Designing a nanobody against SdhE

The target is the FAD assembly factor SdhE from a Gammaproteobacteria bacterium.

Target sequence: MAGTGSAGAAAEAQAGSPGGAGLDPEGRRLLWRCRRGMKELDVLLERFAREHLALASSEQRRTFDRFLDLPDPLLADYLLGQVTPPEPELARLACRISGRLPGGMI

Starting nanobody, numbered sequentially rather than by an antibody scheme: QVQLVESGGGSVQAGGSLRLSCAASGKNVRLLIMGWFRQAPGKEREGVAALDLVWGNTYYADSVKGRFTVSLDNAKNTVYLQMNSLKPEDTALYYCAALSRPSTELFSPGAYDYWGQGTQVTVSA

Folding the sequences together gives this model.
Amino acid sequence: MAGTGSAGAAAEAQAGSPGGAGLDPEGRRLLWRCRRGMKELDVLLERFAREHLALASSEQRRTFDRFLDLPDPLLADYLLGQVTPPEPELARLACRISGRLPGGMI
Amino acid sequence: QVQLVESGGGSVQAGGSLRLSCAASGKNVRLLIMGWFRQAPGKEREGVAALDLVWGNTYYADSVKGRFTVSLDNAKNTVYLQMNSLKPEDTALYYCAALSRPSTELFSPGAYDYWGQGTQVTVSA
């Protein structure tokens, strides 16, 4: 699904820089929440947030926030295992984070 | 080793429509962002539309917002630019461009790694 940004050429400039250092306060909070204390989860979540959160819509960021509310064992099942979240939006997000993205080309 | 091939350009009268296509091919490269740019004679290349392939969000320059739509056919590795309500000022050489790395500079030509050869769009009054 494609979201439509209504802002013109400057729409992408409203997001912080990739890599986390340029994120707005909400983005920095989400990046901080990615630190779970489990090495494999931390690597996936932090890299995804640093690389891709800047282009997420507000709704997509809220979905990410909800995903981070899940307990670590469940996050591990969804991101490192072969368990699919029952909620479609969380299932798509898990695919994006784990690198099983349907939207990539080539 | 990514090839981008644009097609669908041509001549049309003001108020008309055209659909541009950008077919992507290559191996061992994952594209994250696709962009459409245009360059009129004597002017700098400017961003027109972009598609973020990770989240699926689309972005448009103010001058084309509401008239142009970008979309993806993932099965064909092809991105489209539907151009409606065309104006003479839309006359330009249109380029497809792609990024295989994260970026927020969606309308900066210098940010893009791969470029097509361009397809001409001419809109007559």

All the structures and effects on binding described here are computed predictions, with no laboratory measurement behind them.

1. We begin with Phe107→Leu in the nanobody's CDR3, and the variant ranks worse than the starting sequence, our first working design. The phenylalanine ring rests against Ala9, in a loop near the target's N-terminus, whereas leucine finds no lasting partner. In CDR1, Leu31 also loses its packing against target Met105. Leucine keeps the hydrophobic character, but it may lack the reach of the ring. We keep Phe107.

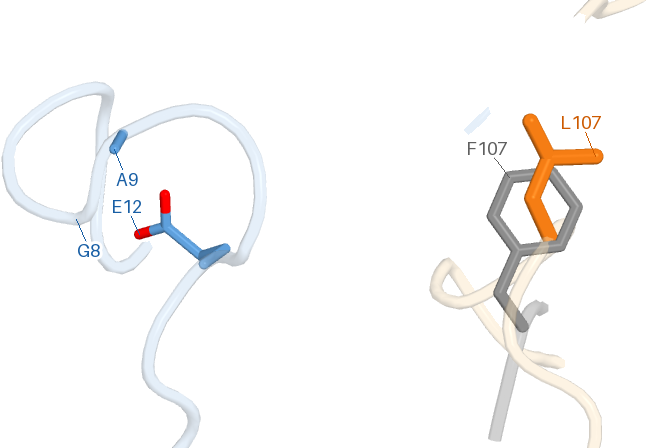
Phe107→Leu beside target Gly8, Ala9 and Glu12, with the old side chain in gray, the new one in orange and the target in blue. The close-ups each come from a single predicted structure, whose polar contacts are dashed; some don't hold up in repeat predictions, and the text doesn't count them.

2. The pair Val54→Phe/Leu99→Met, in CDR2 and CDR3, is predicted to be neutral. Binder Val54 touches target His52 and hydrogen-bonds through its backbone to target Arg96. Phenylalanine keeps both and adds packing against target Phe48, Leu93 and Arg96, while binder position 99 stays out of steady contact. Binder Arg30 gains a salt bridge to target Glu51 but also nears the like charge of target Arg47. Meanwhile, binder Leu31 loses its backbone hydrogen bond to target Met105, and binder Asp52 and Trp55 come away from target Leu55. Gains and losses plausibly cancel, and neither swap is kept.

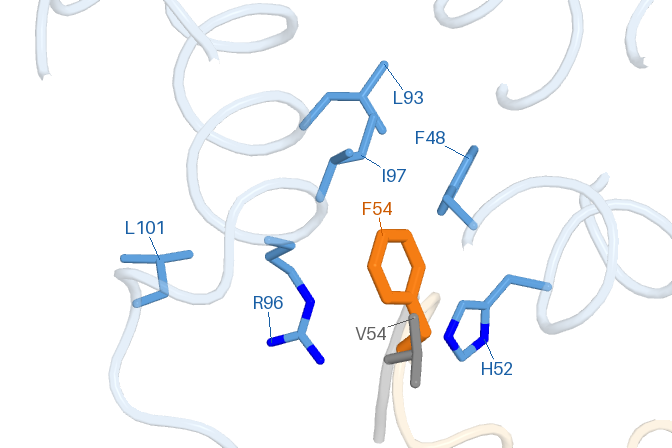
Val54→Phe among target Phe48, His52, Leu93 and Arg96.

3. With Leu106→Ile in CDR3, computed binding goes down sharply. The leucine sits against Leu55 on a target helix, which isoleucine only grazes. Neighboring Phe107 loses target Ala9, although binder Val54 picks up target Phe48. These side chains are isomers, so the likely issue is shape: isoleucine branches next to the backbone and carries less bulk at its tip. Leu106 stays.

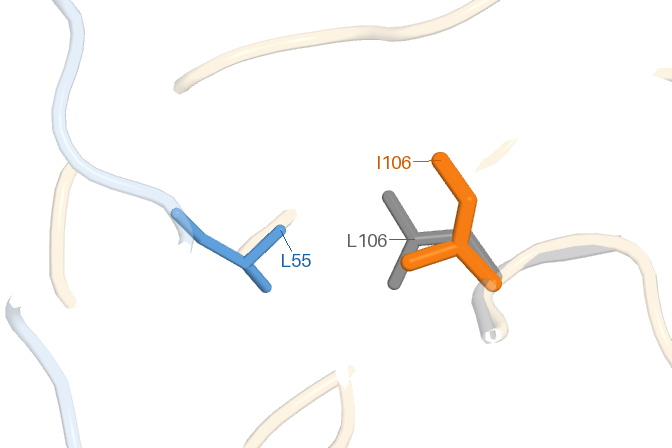
Leu106→Ile next to target Leu55, with the old binder laid onto the new pose.

4. Next comes Asn57→Leu/Tyr59→Trp in CDR2, which ranks far worse. In the working design, both residues hydrogen-bond to the backbone of target Leu55, and Asn57 also bonds to target Gln60 and touches target Gly3. The variant cannot be placed reliably on the target, so its contacts are unknown. Removing the amide and the hydroxyl probably dismantles this polar network, though we cannot divide the blame between the swaps.

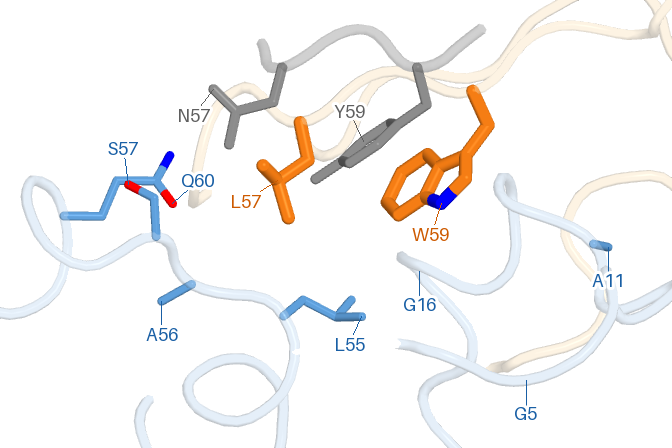
Asn57→Leu/Tyr59→Trp with target Leu55, Ala56, Ser57 and Gln60.

5. Ser103→Pro, in CDR3, is predicted to diminish binding greatly. The serine only brushes target Leu55, yet with proline the complex has no dependable arrangement. So slight a contact hardly explains the result. Proline restricts the backbone and removes its amide hydrogen, so one possibility is that the loop can no longer take the shape it needs.

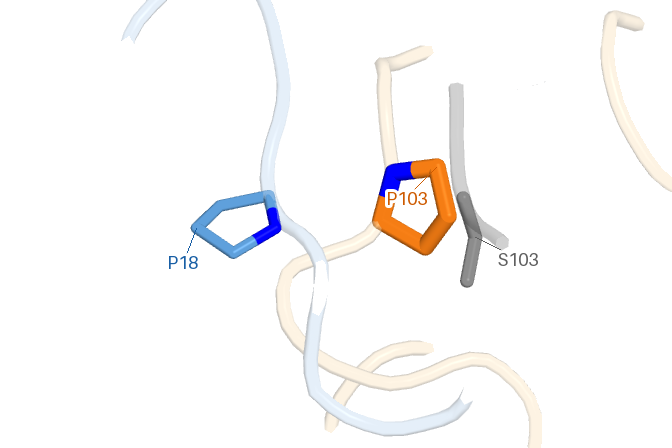
Ser103→Pro shown with target Pro18.

6. Gly56→Glu/Phe107→Leu, in CDR2 and CDR3, leaves computed binding about where it was. Position 107 again loses target Ala9, and binder position 56 has no steady partner as either residue. Nearby, binder Val54 gains packing against target Phe48 and Arg96. Since Leu107 alone ranks worse, the glutamate appears to compensate, perhaps by adjusting how CDR2 sits. The working design is unchanged.

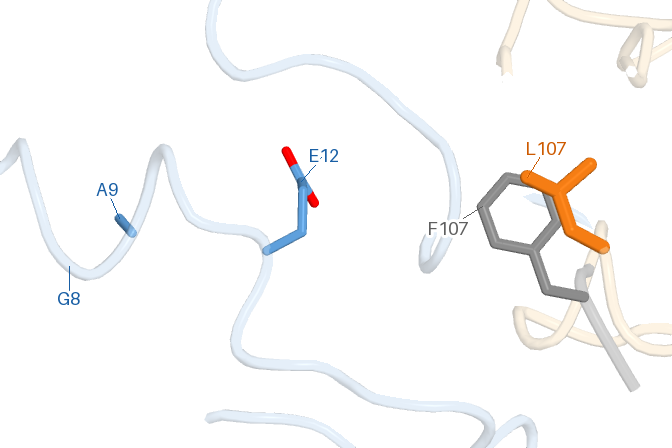
Phe107→Leu near target Gly8, Ala9 and Glu12.

7. The CDR3 swap Thr104→Pro is predicted to be strongly deleterious. Threonine lies against target Leu55, while the proline variant yields no trustworthy placement. As at the preceding position, a constrained backbone may distort the stretch of CDR3 that faces this leucine. We keep the threonine.

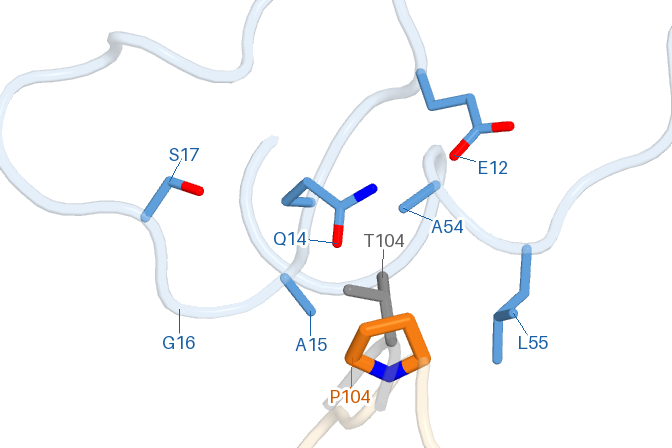
Thr104→Pro with target Ala54, Leu55 and loop residues including Gln14 and Ala15.

8. Combining Arg30→Tyr/Leu51→Pro, in CDR1 and CDR2, gives a variant that ranks far worse. Binder Arg30 donates hydrogen bonds to the backbone of target Gly99 and Leu101, and binder Leu51 has no regular contact with the target. After the swaps, the binding geometry is too uncertain to read. Tyrosine may be a poor substitute for arginine's flexible donor group, proline may disturb the nanobody's fold, or both.

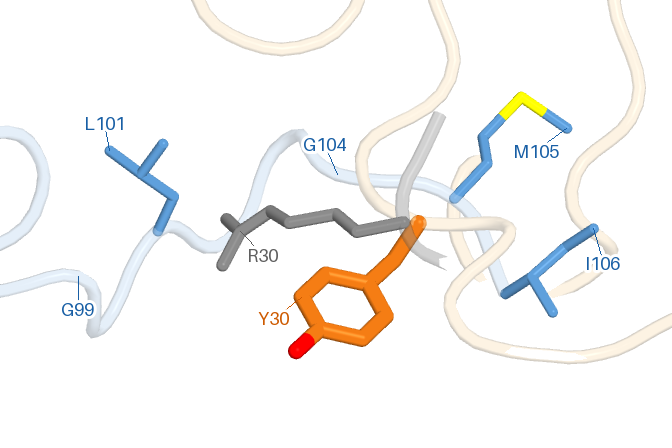
Arg30→Tyr near target Gly99, Leu101 and Met105, with the variant laid onto the earlier design's pose.

9. Computed binding goes down steeply with Trp55→Asn/Thr104→Arg, in CDR2 and CDR3. Binder Trp55 spreads across target Phe48, Leu55, Ala56, Gln60, Leu93 and Arg96, and hydrogen-bonds to the backbone of target His52. The variant has no credible docked position. Asparagine seems too small and polar to cover that largely hydrophobic patch, but arginine also brings bulk and charge to where Thr104 meets target Leu55, so either could be responsible.

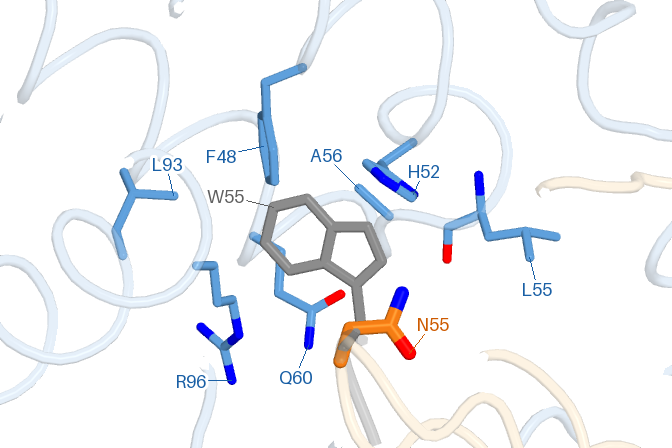
Trp55→Asn among target Phe48, His52, Leu55, Gln60, Leu93 and Arg96, with the variant superimposed on the earlier design's pose.

10. In CDR1, Ile33→Phe ranks far worse. Isoleucine makes only glancing contact with target Leu55, and with phenylalanine the prediction fails to settle on a binding mode. A light contact need not mean spare room: the ring may crowd the neighboring binder loops. The starting sequence remains the working design.

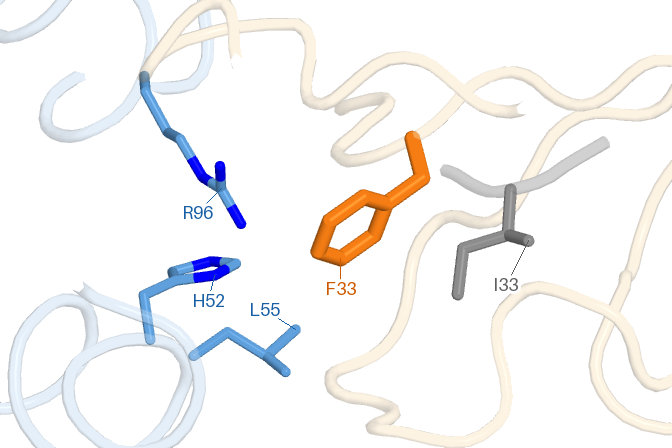
Ile33→Phe with target His52, Leu55 and Arg96.

11. Met34→Val/Leu53→Met, in CDR1 and CDR2, is predicted to boost binding. Both original residues touch Met105 in the target's C-terminal tail. Afterward, Val34 has no steady target partner and Met53 just skims target Leu101. Binder Val54 gains target Phe48, while binder Phe107 loses target Ala9. These contacts do not readily explain the gain, which might come from repacking within the nanobody. Both swaps enter the working design, with their separate contributions unknown.

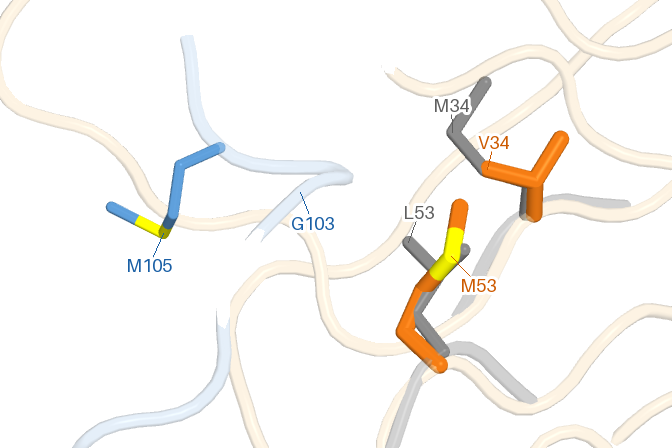
Met34→Val/Leu53→Met beside target Gly103 and Met105.

12. On this new background, Val54→Thr/Ser103→Val, in CDR2 and CDR3, is predicted to be highly deleterious. Binder Val54 lies against target Phe48 and His52, and Ser103 sits at the edge of target Leu55. No reliable complex emerges for the variant. Threonine has valine's shape but offers a hydroxyl to an aromatic surface, while a branched residue at 103 might restrict the loop, as proline may have done. Either explanation is possible, and both swaps are dropped.

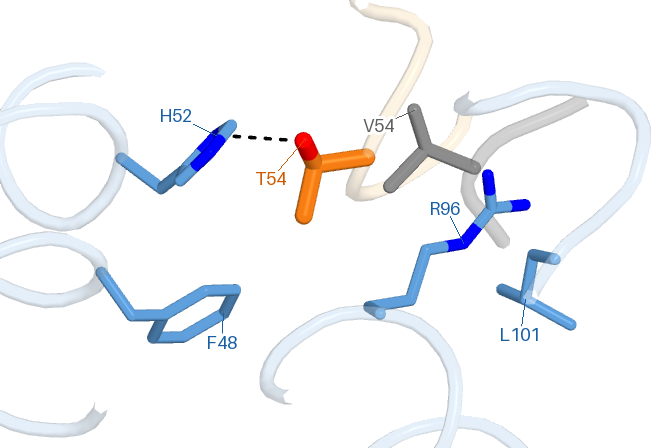
Val54→Thr facing target Phe48, His52, Arg96 and Leu101.

13. With Leu32→Ile/Leu106→Phe, in CDR1 and CDR3, the design ranks far worse. Ile32 makes fuller contact with target His52 than leucine does, but Phe106 keeps only a marginal hold on target Leu55. The nanobody shifts, and its Tyr59 loses the hydrogen bond to that leucine's backbone. Given variant 3, a poor fit at position 106 is the likelier cause, though this pair does not isolate it.

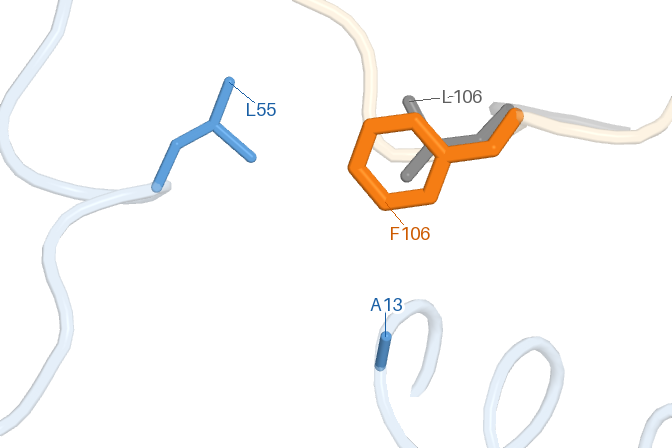
Leu106→Phe near target Ala13 and Leu55, with the old binder overlaid on the new pose.

14. Ile33→Thr/Val54→Phe, in CDR1 and CDR2, sends computed binding far down. In the working design, Ile33 grazes target Leu55 and Val54 meets target Phe48 and His52. The variant's position is too doubtful to assign new contacts. Phe54 is tolerated in variant 2, albeit on another background, so suspicion leans toward Thr33. That position may need a hydrophobic side chain of about isoleucine's size.

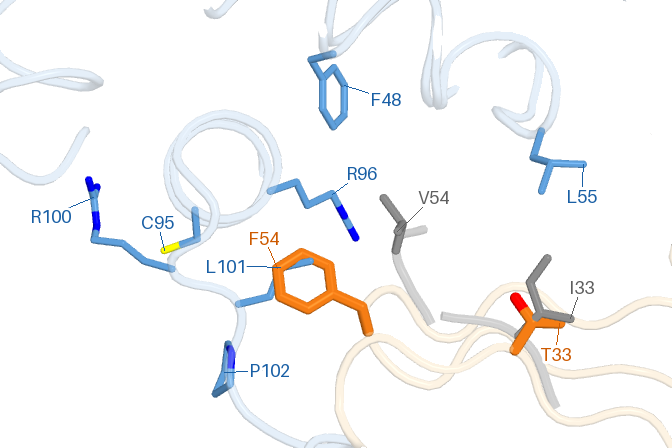
Ile33→Thr/Val54→Phe with target Phe48, Leu55, Arg96 and Leu101, the variant being laid onto the earlier design's pose.

15. The combination Leu32→Tyr/Gly56→Glu, also in CDR1 and CDR2, is predicted to be beneficial. Where leucine scarcely reaches target His52, tyrosine settles against it, as suits a broad ring beside an imidazole. Glu56 has no steady target contact, but binder Val54 gains packing against target Arg96, as it does in variant 6. A direct effect of tyrosine and an indirect effect of glutamate are both plausible. We carry both forward.

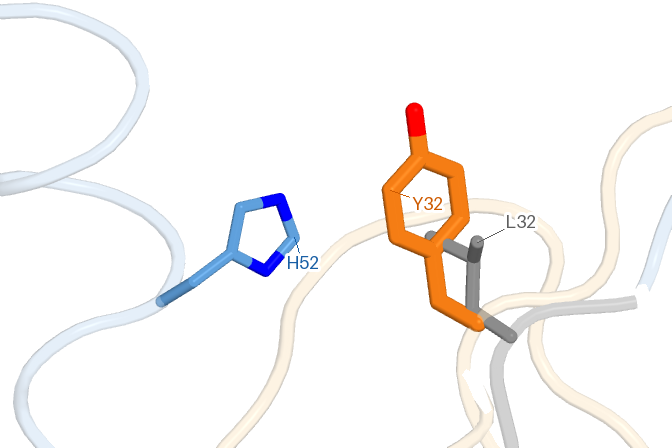
Leu32→Tyr beside target His52.

16. Val54→Phe/Leu106→Asn, in CDR2 and CDR3, ranks worse than the updated working design. Phenylalanine meets the same target residues as valine, namely Phe48, His52 and Arg96, while Asn106 lets go of target Leu55. Binder Tyr59 loses its hydrogen bond there, and binder Pro102 parts from target Glu51. Binder Arg30 gains hydrogen bonds to the backbone of target Pro102 and Gly103 and touches target Gly104. The loss of a well-fitting hydrophobic residue at 106 probably outweighs those gains.

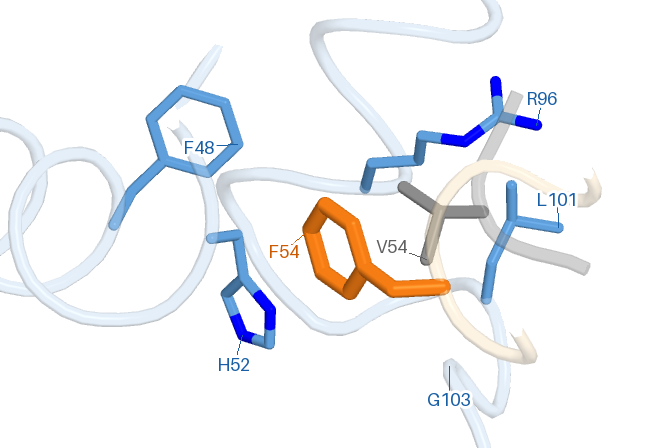
Val54→Phe with target Phe48, His52, Arg96 and Gly103.

17. For Val54→Phe/Thr104→Ala, in the same loops, computed binding is essentially unchanged. Phe54 again keeps valine's partners, and binder Arg30 again bonds to the backbone of target Pro102 and Gly103. Alanine still reaches target Leu55, which suggests that threonine's hydroxyl is dispensable, although the swaps could be offsetting each other. Neither is adopted.

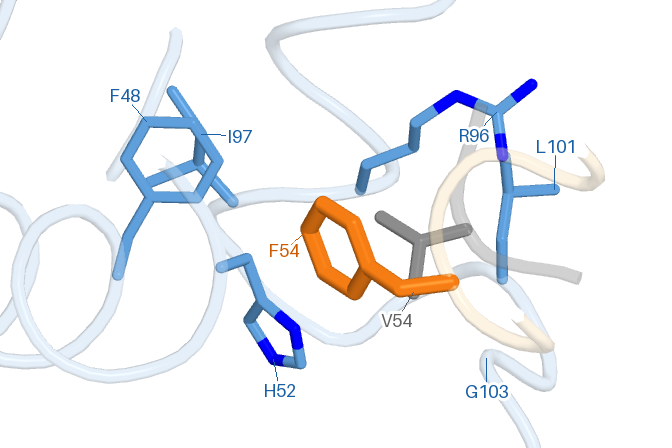
Val54→Phe among target Phe48, His52, Arg96, Ile97 and Leu101.

18. Arg30→Leu/Leu106→Val, in CDR1 and CDR3, is predicted to diminish binding severely. Arginine's light contacts along the target's tail, between Gly99 and Met105, vanish with leucine, and valine loses target Leu55. The nanobody moves, bringing its Ile33 against target Leu55 and its Thr104 against target Ala54, but breaking the hydrogen bond from its Tyr59. Both swaps shorten a side chain that reaches the target, and either may contribute.

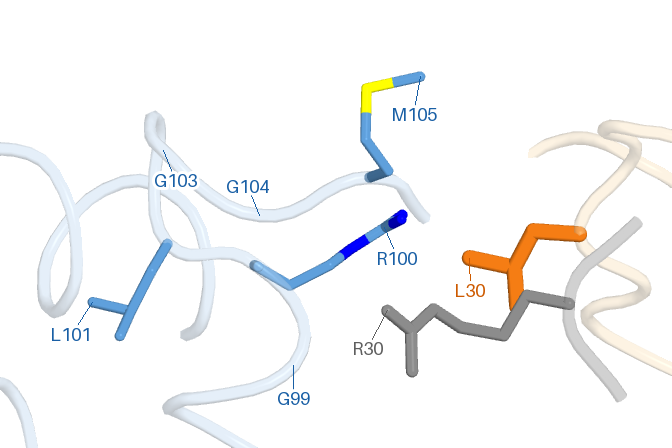
Arg30→Leu alongside target Gly99, Leu101, Gly103, Gly104 and Met105.

19. With Val54→Leu in CDR2, computed binding goes up. Leucine retains the packing against target Phe48, His52 and Arg96, along with the backbone hydrogen bond to Arg96. Elsewhere, binder Arg30 bonds to the backbone of target Pro102 and Gly103, and binder Ile33 closes onto target Leu55. Those Arg30 bonds also appear in variants 16 and 17, so they are unlikely to be the whole explanation. Leucine may fill the site better than valine while staying more adaptable than a ring. The swap is kept.

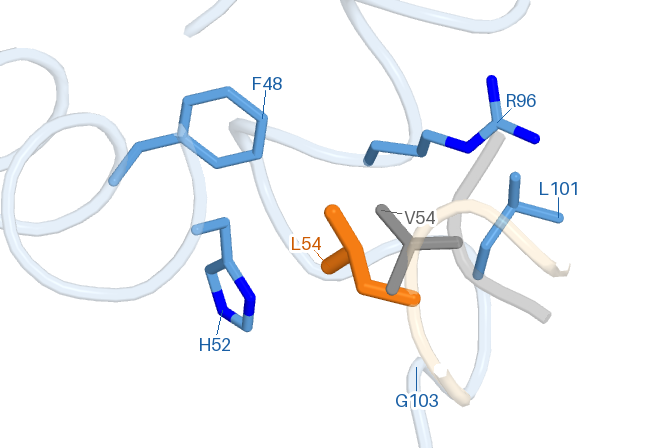
Val54→Leu against target Phe48, His52 and Arg96.

The best design overall is variant 19, which carries Leu32→Tyr/Met34→Val/Leu53→Met/Val54→Leu/Gly56→Glu. It ranks far better than the start, and its interface is predicted with confidence.

Final sequence: QVQLVESGGGSVQAGGSLRLSCAASGKNVRLYIVGWFRQAPGKEREGVAALDMLWENTYYADSVKGRFTVSLDNAKNTVYLQMNSLKPEDTALYYCAALSRPSTELFSPGAYDYWGQGTQVTVSA

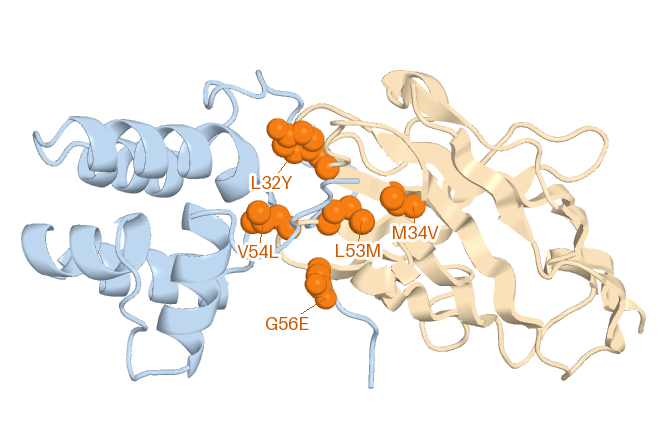
The whole final complex, with the target in pale blue, the binder in pale orange and the side chains that differ from the start as orange spheres.

So what does this target want from a binder? The predictions favor a hydrophobic center in CDR2, set against the target's helices. Binder Trp55 covers the patch around target Phe48, Leu55 and Leu93 while donating a hydrogen bond to the backbone of target His52. Beside it, binder position 54 does best with leucine, and variants carrying phenylalanine there are neutral at most. Asn57 and Tyr59 supply the binder's polar edge, bonding to the backbone of target Leu55, with Asn57 also reaching target Gln60.

In CDR1, the favored design places Tyr32 against target His52 and Glu51, with a hydrogen bond to the glutamate, and keeps the medium-sized, hydrophobic Ile33 by target Leu55. The target's C-terminal tail is held by hydrogen bonds from binder Arg30 and from the backbone of binder Val29 and Leu31. Tyr32 is supported as a pair with Glu56, and Val34 as a pair with Met53.

In CDR3, the predictions favor small residues at 103 and 104, leucine at 106 and phenylalanine at 107. Every variant that replaces Leu106 ranks lower. Its exact partner is less certain, since it meets target Leu55 along the way but joins Phe107 against target Ala11 in the final model.

The clearest things to avoid are proline at binder positions 103 and 104, a bulky ring at 33 and even a subtle change of branching at 106. Paired swaps also argue, less directly, against shrinking Trp55, making positions 33 or 54 polar, or replacing the hydrogen-bonding side chains of Arg30, Asn57 and Tyr59. The predicted gains come from preserving that core and refining the CDR1 and CDR2 residues around it.